# Mutating a minibinder against a ribonuclease P protein

The target was the ribonuclease P protein component from Bacteroidota.

Target sequence: MRMGFGKNERLKSQKVLQSVFDNGKALTSYPLKFIYLPLPACKDSQSQVAVMVGKKKFKHAVKRNQIKRKIREAYRLNKHLIFNNIEGNYAFLILYIGDDLPSYETIESSVVSLINKFITVEKNENADS

Starting binder sequence: MSELEFVLAIYREARERARSGDNSASSRQLRRLVEPYDGSDPEEAARRILEDYDVEVIDADDQ

In silico complex, binder last:
Amino acid sequence: MRMGFGKNERLKSQKVLQSVFDNGKALTSYPLKFIYLPLPACKDSQSQVAVMVGKKKFKHAVKRNQIKRKIREAYRLNKHLIFNNIEGNYAFLILYIGDDLPSYETIESSVVSLINKFITVEKNENADS
Amino acid sequence: MSELEFVLAIYREARERARSGDNSASSRQLRRLVEPYDGSDPEEAARRILEDYDVEVIDADDQ
């Protein structure tokens, strides 16, 4: 059995593991889920974001486009919160997990909440130096 | 970057982080997203994801 003994720096992240369980819920703010990862380094400080809407739940493209537009607008208005606090290139996935068409106010509130949670999680992971 | 290229990059990064034993929050969430599309060919996995999801890459350029 391999216990990952050569990965003891992962074990030093015990606080990060507990934060992962809480932040797994915290990186969800219904009706949005926020997933992120660093990108490989061929782009300078440019982040990329994608909006994802499931076709099984929303068979009509008009509804999916309405959802995507609301998320795009909320992100564009609030992306400065990320740029002011986090460095590096990231891919962000904003997944719509709701069952109905959302209001813009609901979407914007969730986007802001998720951005702030992402910043908190990312700063905590970087603080393990 | 096209939607396919973006999803492929996401899929490949998820697999690389799993291969290196990364158990961070982002790696776990990403794995849950791509795991149903596991296969031998990353480009095919990305195409299957695009069959199930509308994906729109938004560019934060100088508007």

All structures and binding outcomes here were computed, and none was measured.

## Step 1: L30→Q and Y53→F

The binder's helical L30 lay against target I35 and L37, and its strand residue Y53 against target M52, G54 and L95. With both mutated, the model judged binding less likely, so the starting design remained the baseline. The binder repositioned, Q30 lost target I35, and F53 exchanged target L95 for L17. A polar amide may have suited the hydrophobic patch poorly, although the movement obscured the cause.

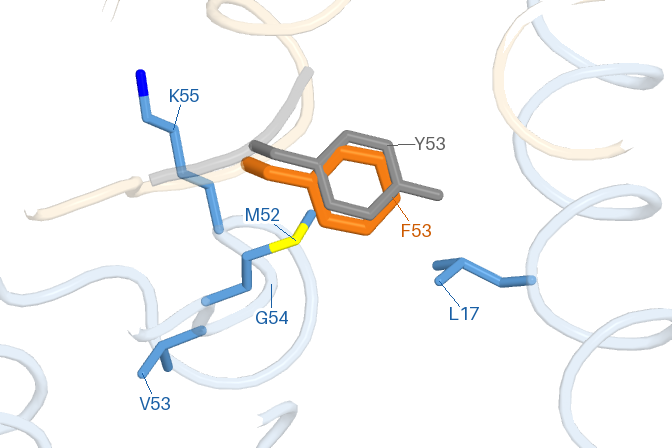
Y53→F near target L17, M52 and G54, with the old binder overlaid on the new pose (old side chain gray, new orange, target blue). Throughout, dashed lines are the polar contacts of just the one model drawn; the text goes by what most predictions agree on, which may be fewer bonds.

## Step 2: S26→T, Q29→E and I58→F

Binder S26 touched target Y36, Q29 touched target L27 and I35, and I58 met target V49, R72 and Y75. The triple mutant was more likely to bind, by the model, and became the baseline. T26 made little contact, but E29 formed a salt bridge with target K33, and F58 additionally reached target V51. Charge pairing and fuller packing could each have contributed.

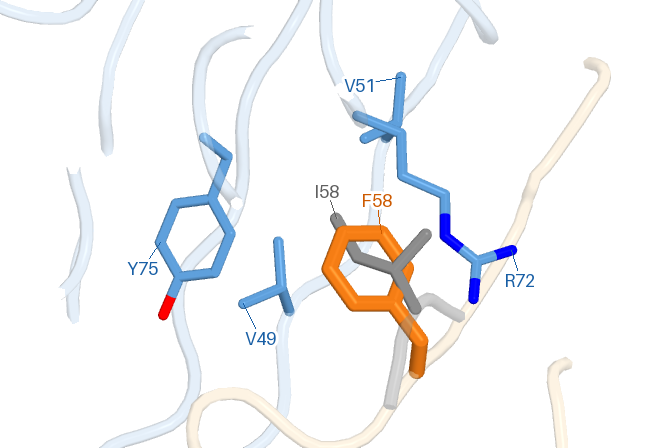
I58→F among target V49, V51, R72 and Y75.

## Step 3: L30→I, L33→F and F58→V

Binder L30 rested on target I35, L33 on target M52, and F58 in the site around target V51. The predicted chance of binding fell sharply, and the baseline stood. F33 kept its partner, but I30 only grazed target L37. V58 retained its backbone hydrogen bond while its side chain met only target R72, suggesting that valine was too small.

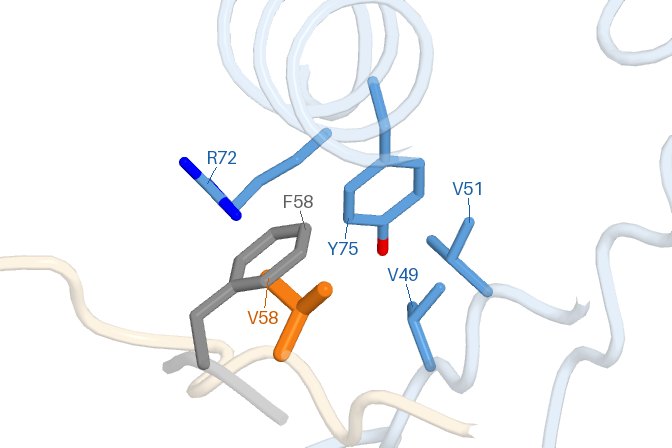
F58→V beside target V49, V51, R72 and Y75.

## Step 4: M1→Y, L30→F and E51→Q

Binder M1 contacted target Q48, L30 contacted target I35, and E51 made a backbone-mediated hydrogen bond with target K55. This variant was predicted less likely to bind and was dropped. Q51 kept its bond and F30 added target F21, but binder residues 1 and D59 lost hydrogen bonds to target Q48. Those losses may have outweighed the extra packing.

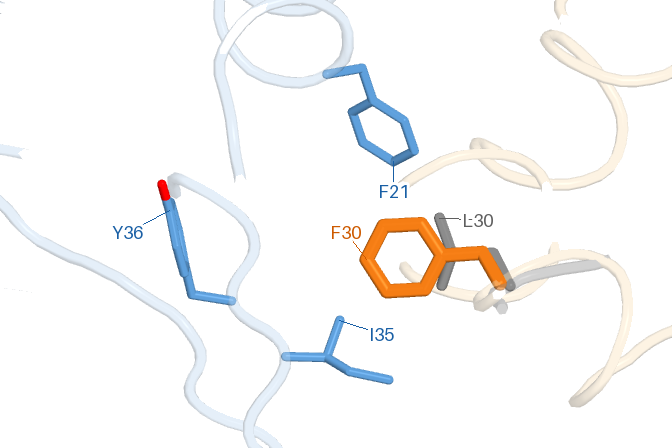
L30→F near target F21, I35 and Y36, with the old binder overlaid on the new pose.

## Step 5: I10→M and D61→R

Binder I10 leaned on target L37, while D61, in the tail beyond the strand, touched target F83. The model rated the pair more likely to bind, and both mutations entered the baseline. M10 merely brushed target M52 and L93. R61 kept F83 and hydrogen-bonded with target K79, N89 and the backbone of G88. Arginine's reach and hydrogen-bond donors made it the more plausible contributor.

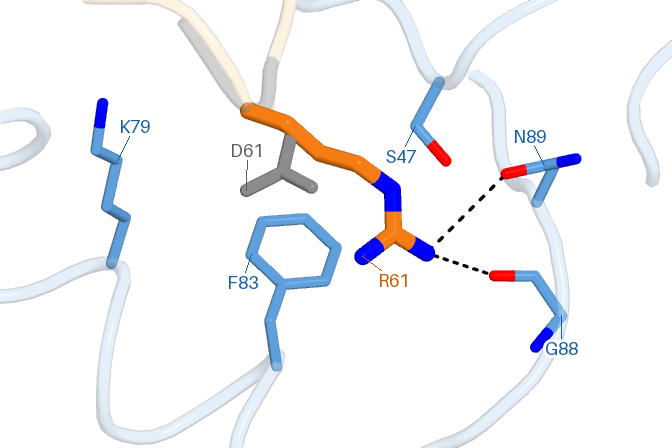
D61→R near target K79, F83, G88 and N89, with the old binder overlaid on the new pose.

## Step 6: T26→A and F58→V

Binder T26 skimmed target I35 and Y36, and F58 occupied its site on the target's strand and helix. Binding became less likely in the model, leaving the baseline unchanged. Binder A26 settled against target G24 and K25, but V58 lost target V51 and Y75, and binder A60 lost its backbone pairing with target S47. The smaller residue at 58 may have loosened the neighboring tail.

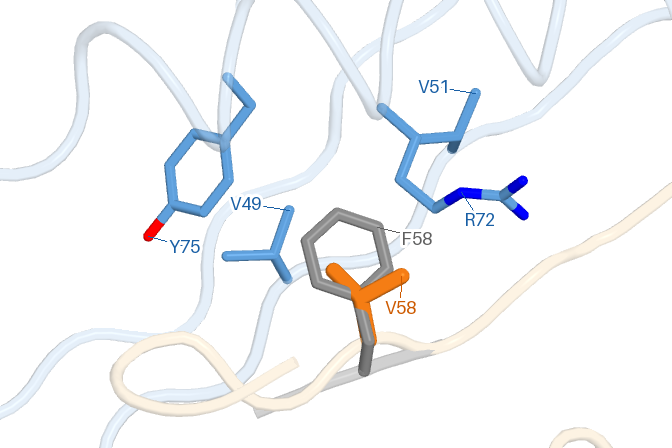
F58→V with target V49, V51, R72 and Y75.

## Step 7: E13→W, A60→M and Q63→Y

Binder E13 touched target L37. In the tail, A60 nestled against target S47, Q48 and F83, and Q63 hydrogen-bonded to target R72. The model found this combination much less likely to bind, and it was discarded. Y63 lost that hydrogen bond, yet W13 added target F21, and M60 reached target V49, I82 and F92. The contacts did not explain so large a decline.

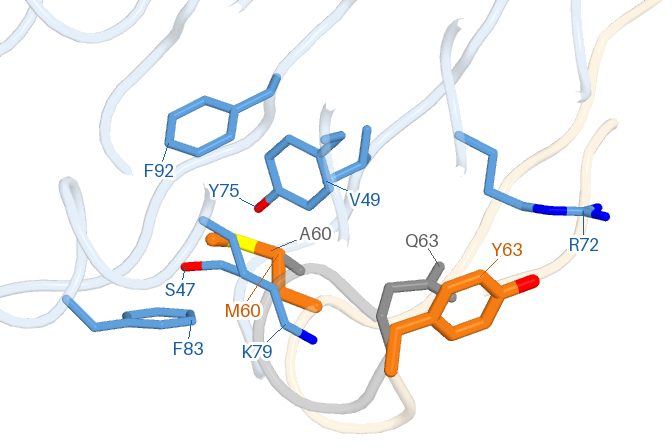
A60→M and Q63→Y near target S47, R72, Y75, K79 and F83.

## Step 8: A25→S and T26→A

In the binder's second helix, A25 lightly touched target G24, and T26 sat loosely by target I35 and Y36. Together the mutations raised the predicted likelihood of binding and were carried forward. S25 hydrogen-bonded to the backbone of target A26, binder A26 met target G24 and K25, and binder R17 gained a bond to the backbone of target N23. Small side chains probably let the helix approach this edge of the target.

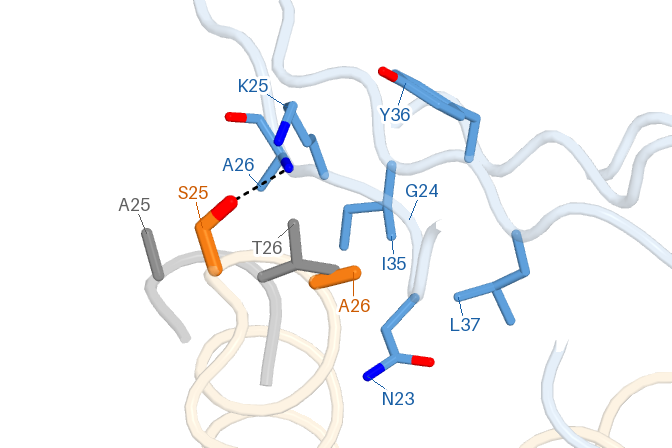
A25→S and T26→A near target G24, K25, A26, I35 and Y36.

## Step 9: F58→V and A60→D

Binder F58 lay against target V49, V51, R72 and Y75, while A60 paired its backbone with target S47 and touched target F83 and F92. The mutant was far less likely to bind, by the model, and was set aside. V58 again lost V51 and Y75. D60 formed a salt bridge with target K79 but gave up alanine's pairing and its contacts with both rings, apparently a poor exchange.

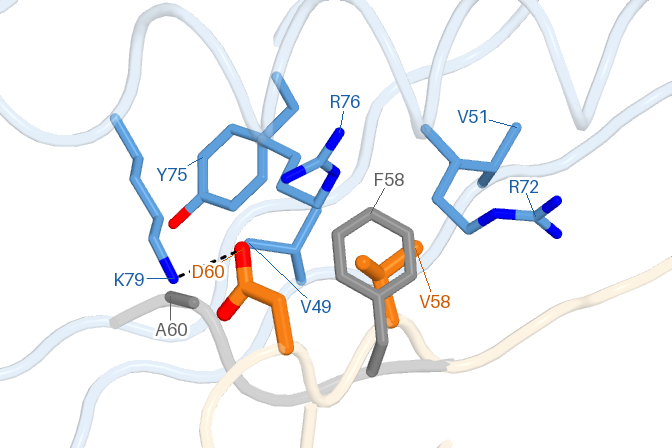
F58→V and A60→D near target V51, R72, Y75 and K79, with the old binder overlaid on the new pose.

## Step 10: E29→L and V57→F

Binder E29 held the salt bridge to target K33, and V57 rested on target A50. Modelled binding became much less likely, so the baseline stayed. L29 still touched K33 but could not pair with its charge. F57 found no new partner, and binder A60 lost target F83 and F92. Either the missing charge or a disturbed tail could have been responsible.

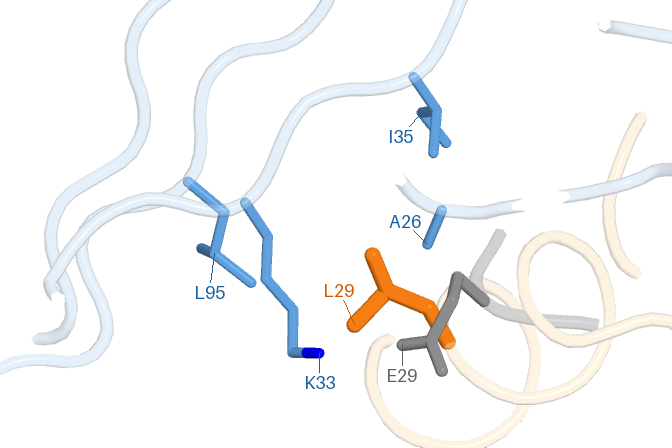
E29→L beside target A26, K33 and I35.

## Step 11: S25→A and F58→I

Binder S25 bonded to the backbone of target A26, and F58 reached target V51. Reverting both left the design far less likely to bind in the prediction, and neither reversion was kept. A25 lacked the hydroxyl for that bond, and I58 fell short of V51. Binder R17 and A60 also lost hydrogen bonds, suggesting that both ends of the interface had loosened.

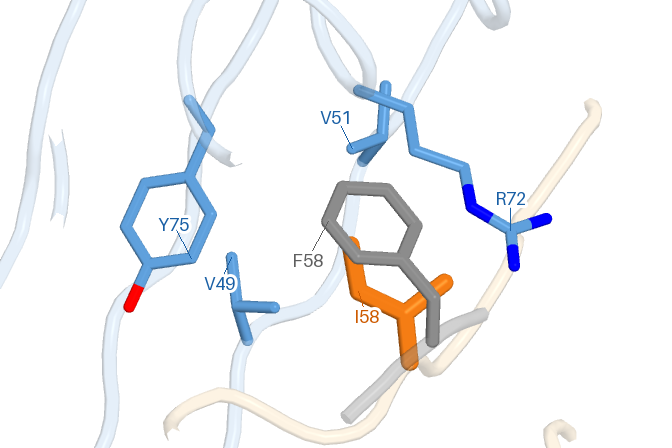
F58→I among target V49, V51, R72 and Y75.

## Step 12: F6→L and D59→E

Binder F6, in the first helix, covered target Q48 and A50, while D59 only grazed target Q46, S47 and Q48. The model gave this pair a much lower chance of binding, and the baseline held. E59 remained peripheral, L6 lost Q48, and binder R61 lost its bond to target G88. Binder R32 also came near the like-charged target K33. These modest changes only partly accounted for the drop.

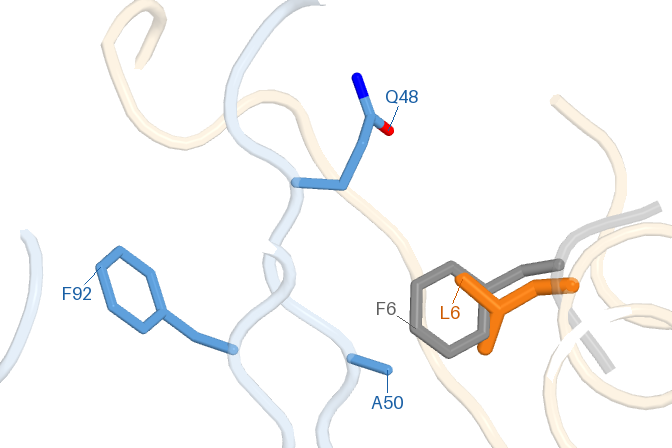
F6→L near target Q48, A50 and F92.

## Step 13: Y53→R and R61→D

Binder Y53 lay over target M52 and G54, and R61 bonded with target K79, G88 and N89. Predicted binding was far less likely, and the variant was rejected. The binder moved, R53 traded its packing for a backbone-mediated bond with target K68, and D61 retained only target F83. Arginine may also have been unwelcome at 53, near so many basic target residues.

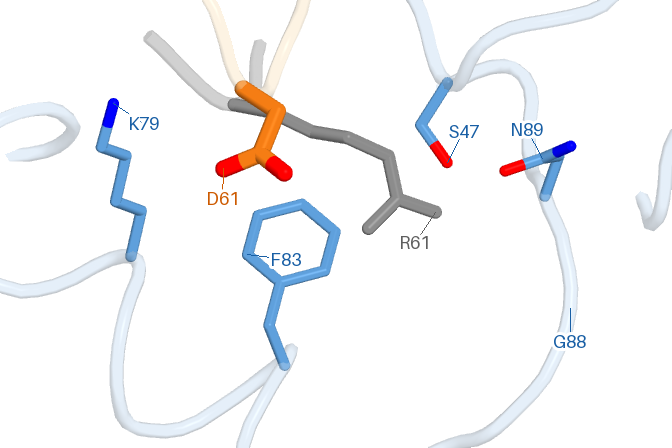
R61→D near target K79, F83, G88 and N89.

## Step 14: V57→M and R61→Y

Binder V57 touched target A50, and R61 tied the tail to the target's G88–N89 loop. By the model, the double mutant was much less likely to bind, so both original residues stayed. M57 gained no partner, and Y61 touched target F83 without arginine's hydrogen bonds. Bulk alone seemed an inadequate substitute.

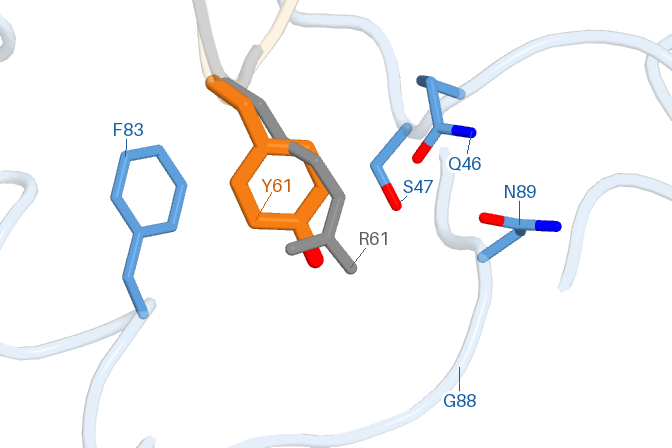
R61→Y near target F83, G88 and N89.

## Step 15: A60→D and D62→W

Binder A60 sat among target S47, Q48, F83 and F92, whereas D62 scarcely reached target K79. The computed likelihood of binding declined, and the baseline was retained. W62 found no stable partner. D60 touched target K79 and F83 but lost the pairing with S47, and binder R61 lost its bonds to target K79 and G88. A carboxylate probably fitted this partly hydrophobic site poorly.

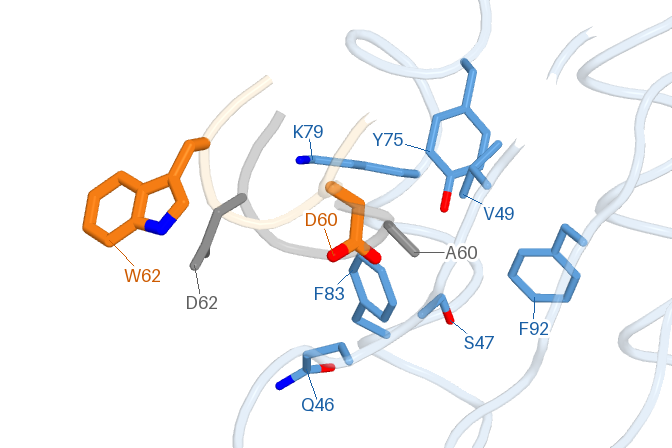
A60→D and D62→W near target S47, K79, F83 and F92.

## Step 16: A26→T and R61→N

Binder A26 fitted against target G24 and K25, and R61 bonded with target K79, G88 and N89. These mutations made binding far less likely in the model and were not adopted. T26 only skimmed target I35 and Y36, and binder R17 lost its bond to target N23. N61 kept just target F83, presumably being too short to bond as arginine had.

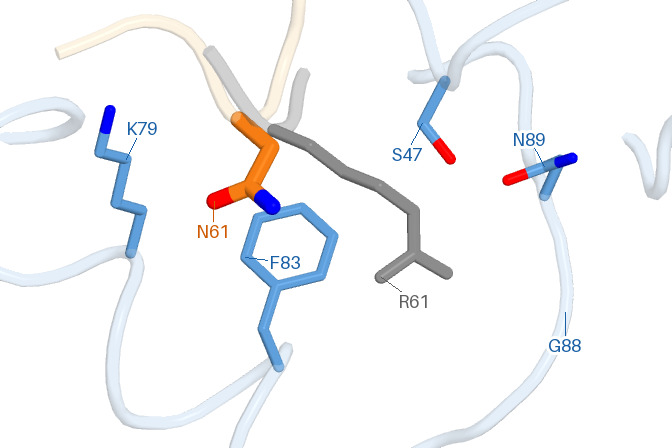
R61→N near target K79, F83, G88 and N89.

## The final design

The baseline from step 8 was best overall. It differed from the start by I10→M, A25→S, S26→A, Q29→E, I58→F and D61→R. By the model, it was far more likely to bind than the starting design, and its interface was predicted with confidence.

Final binder sequence: MSELEFVLAMYREARERARSGDNSSASRELRRLVEPYDGSDPEEAARRILEDYDVEVFDARDQ

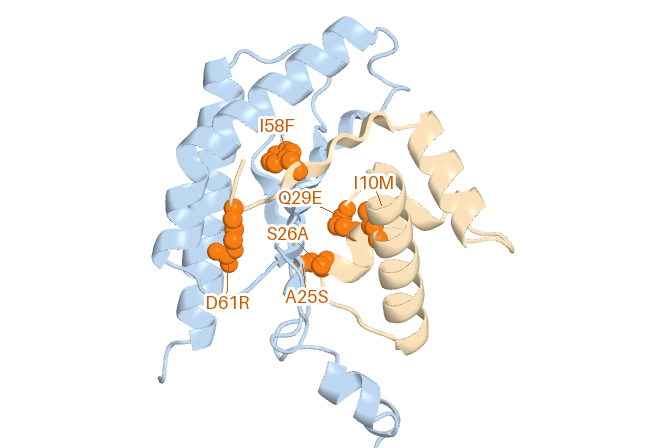
The final complex, with the target pale blue, the binder pale orange and side chains that differ from the start as orange spheres.

## What the target wanted

The predictions favored a binder strand paired backbone to backbone with the target's V49–K55 stretch. Along it, binder D54 and E56, never mutated, supplied acidic partners for target K55, R64, K68 and R72. Binder Y53 covered target M52 and G54, and the large aromatic F58 reached target V51. In the tail, the model preferred small, uncharged A60 and long, hydrogen-bonding R61.

On the binder's helices, it favored a small hydroxyl at 25, alanine at 26, an acid at 29 facing target K33, and hydrophobic F6, L30 and L33.

The predictions argued against shrinking binder residue 58, placing an acid at 60, replacing R61, or adding bulk at 57. Extra contacts alone did not ensure improvement. Because every step combined mutations, each single-residue preference remained an inference.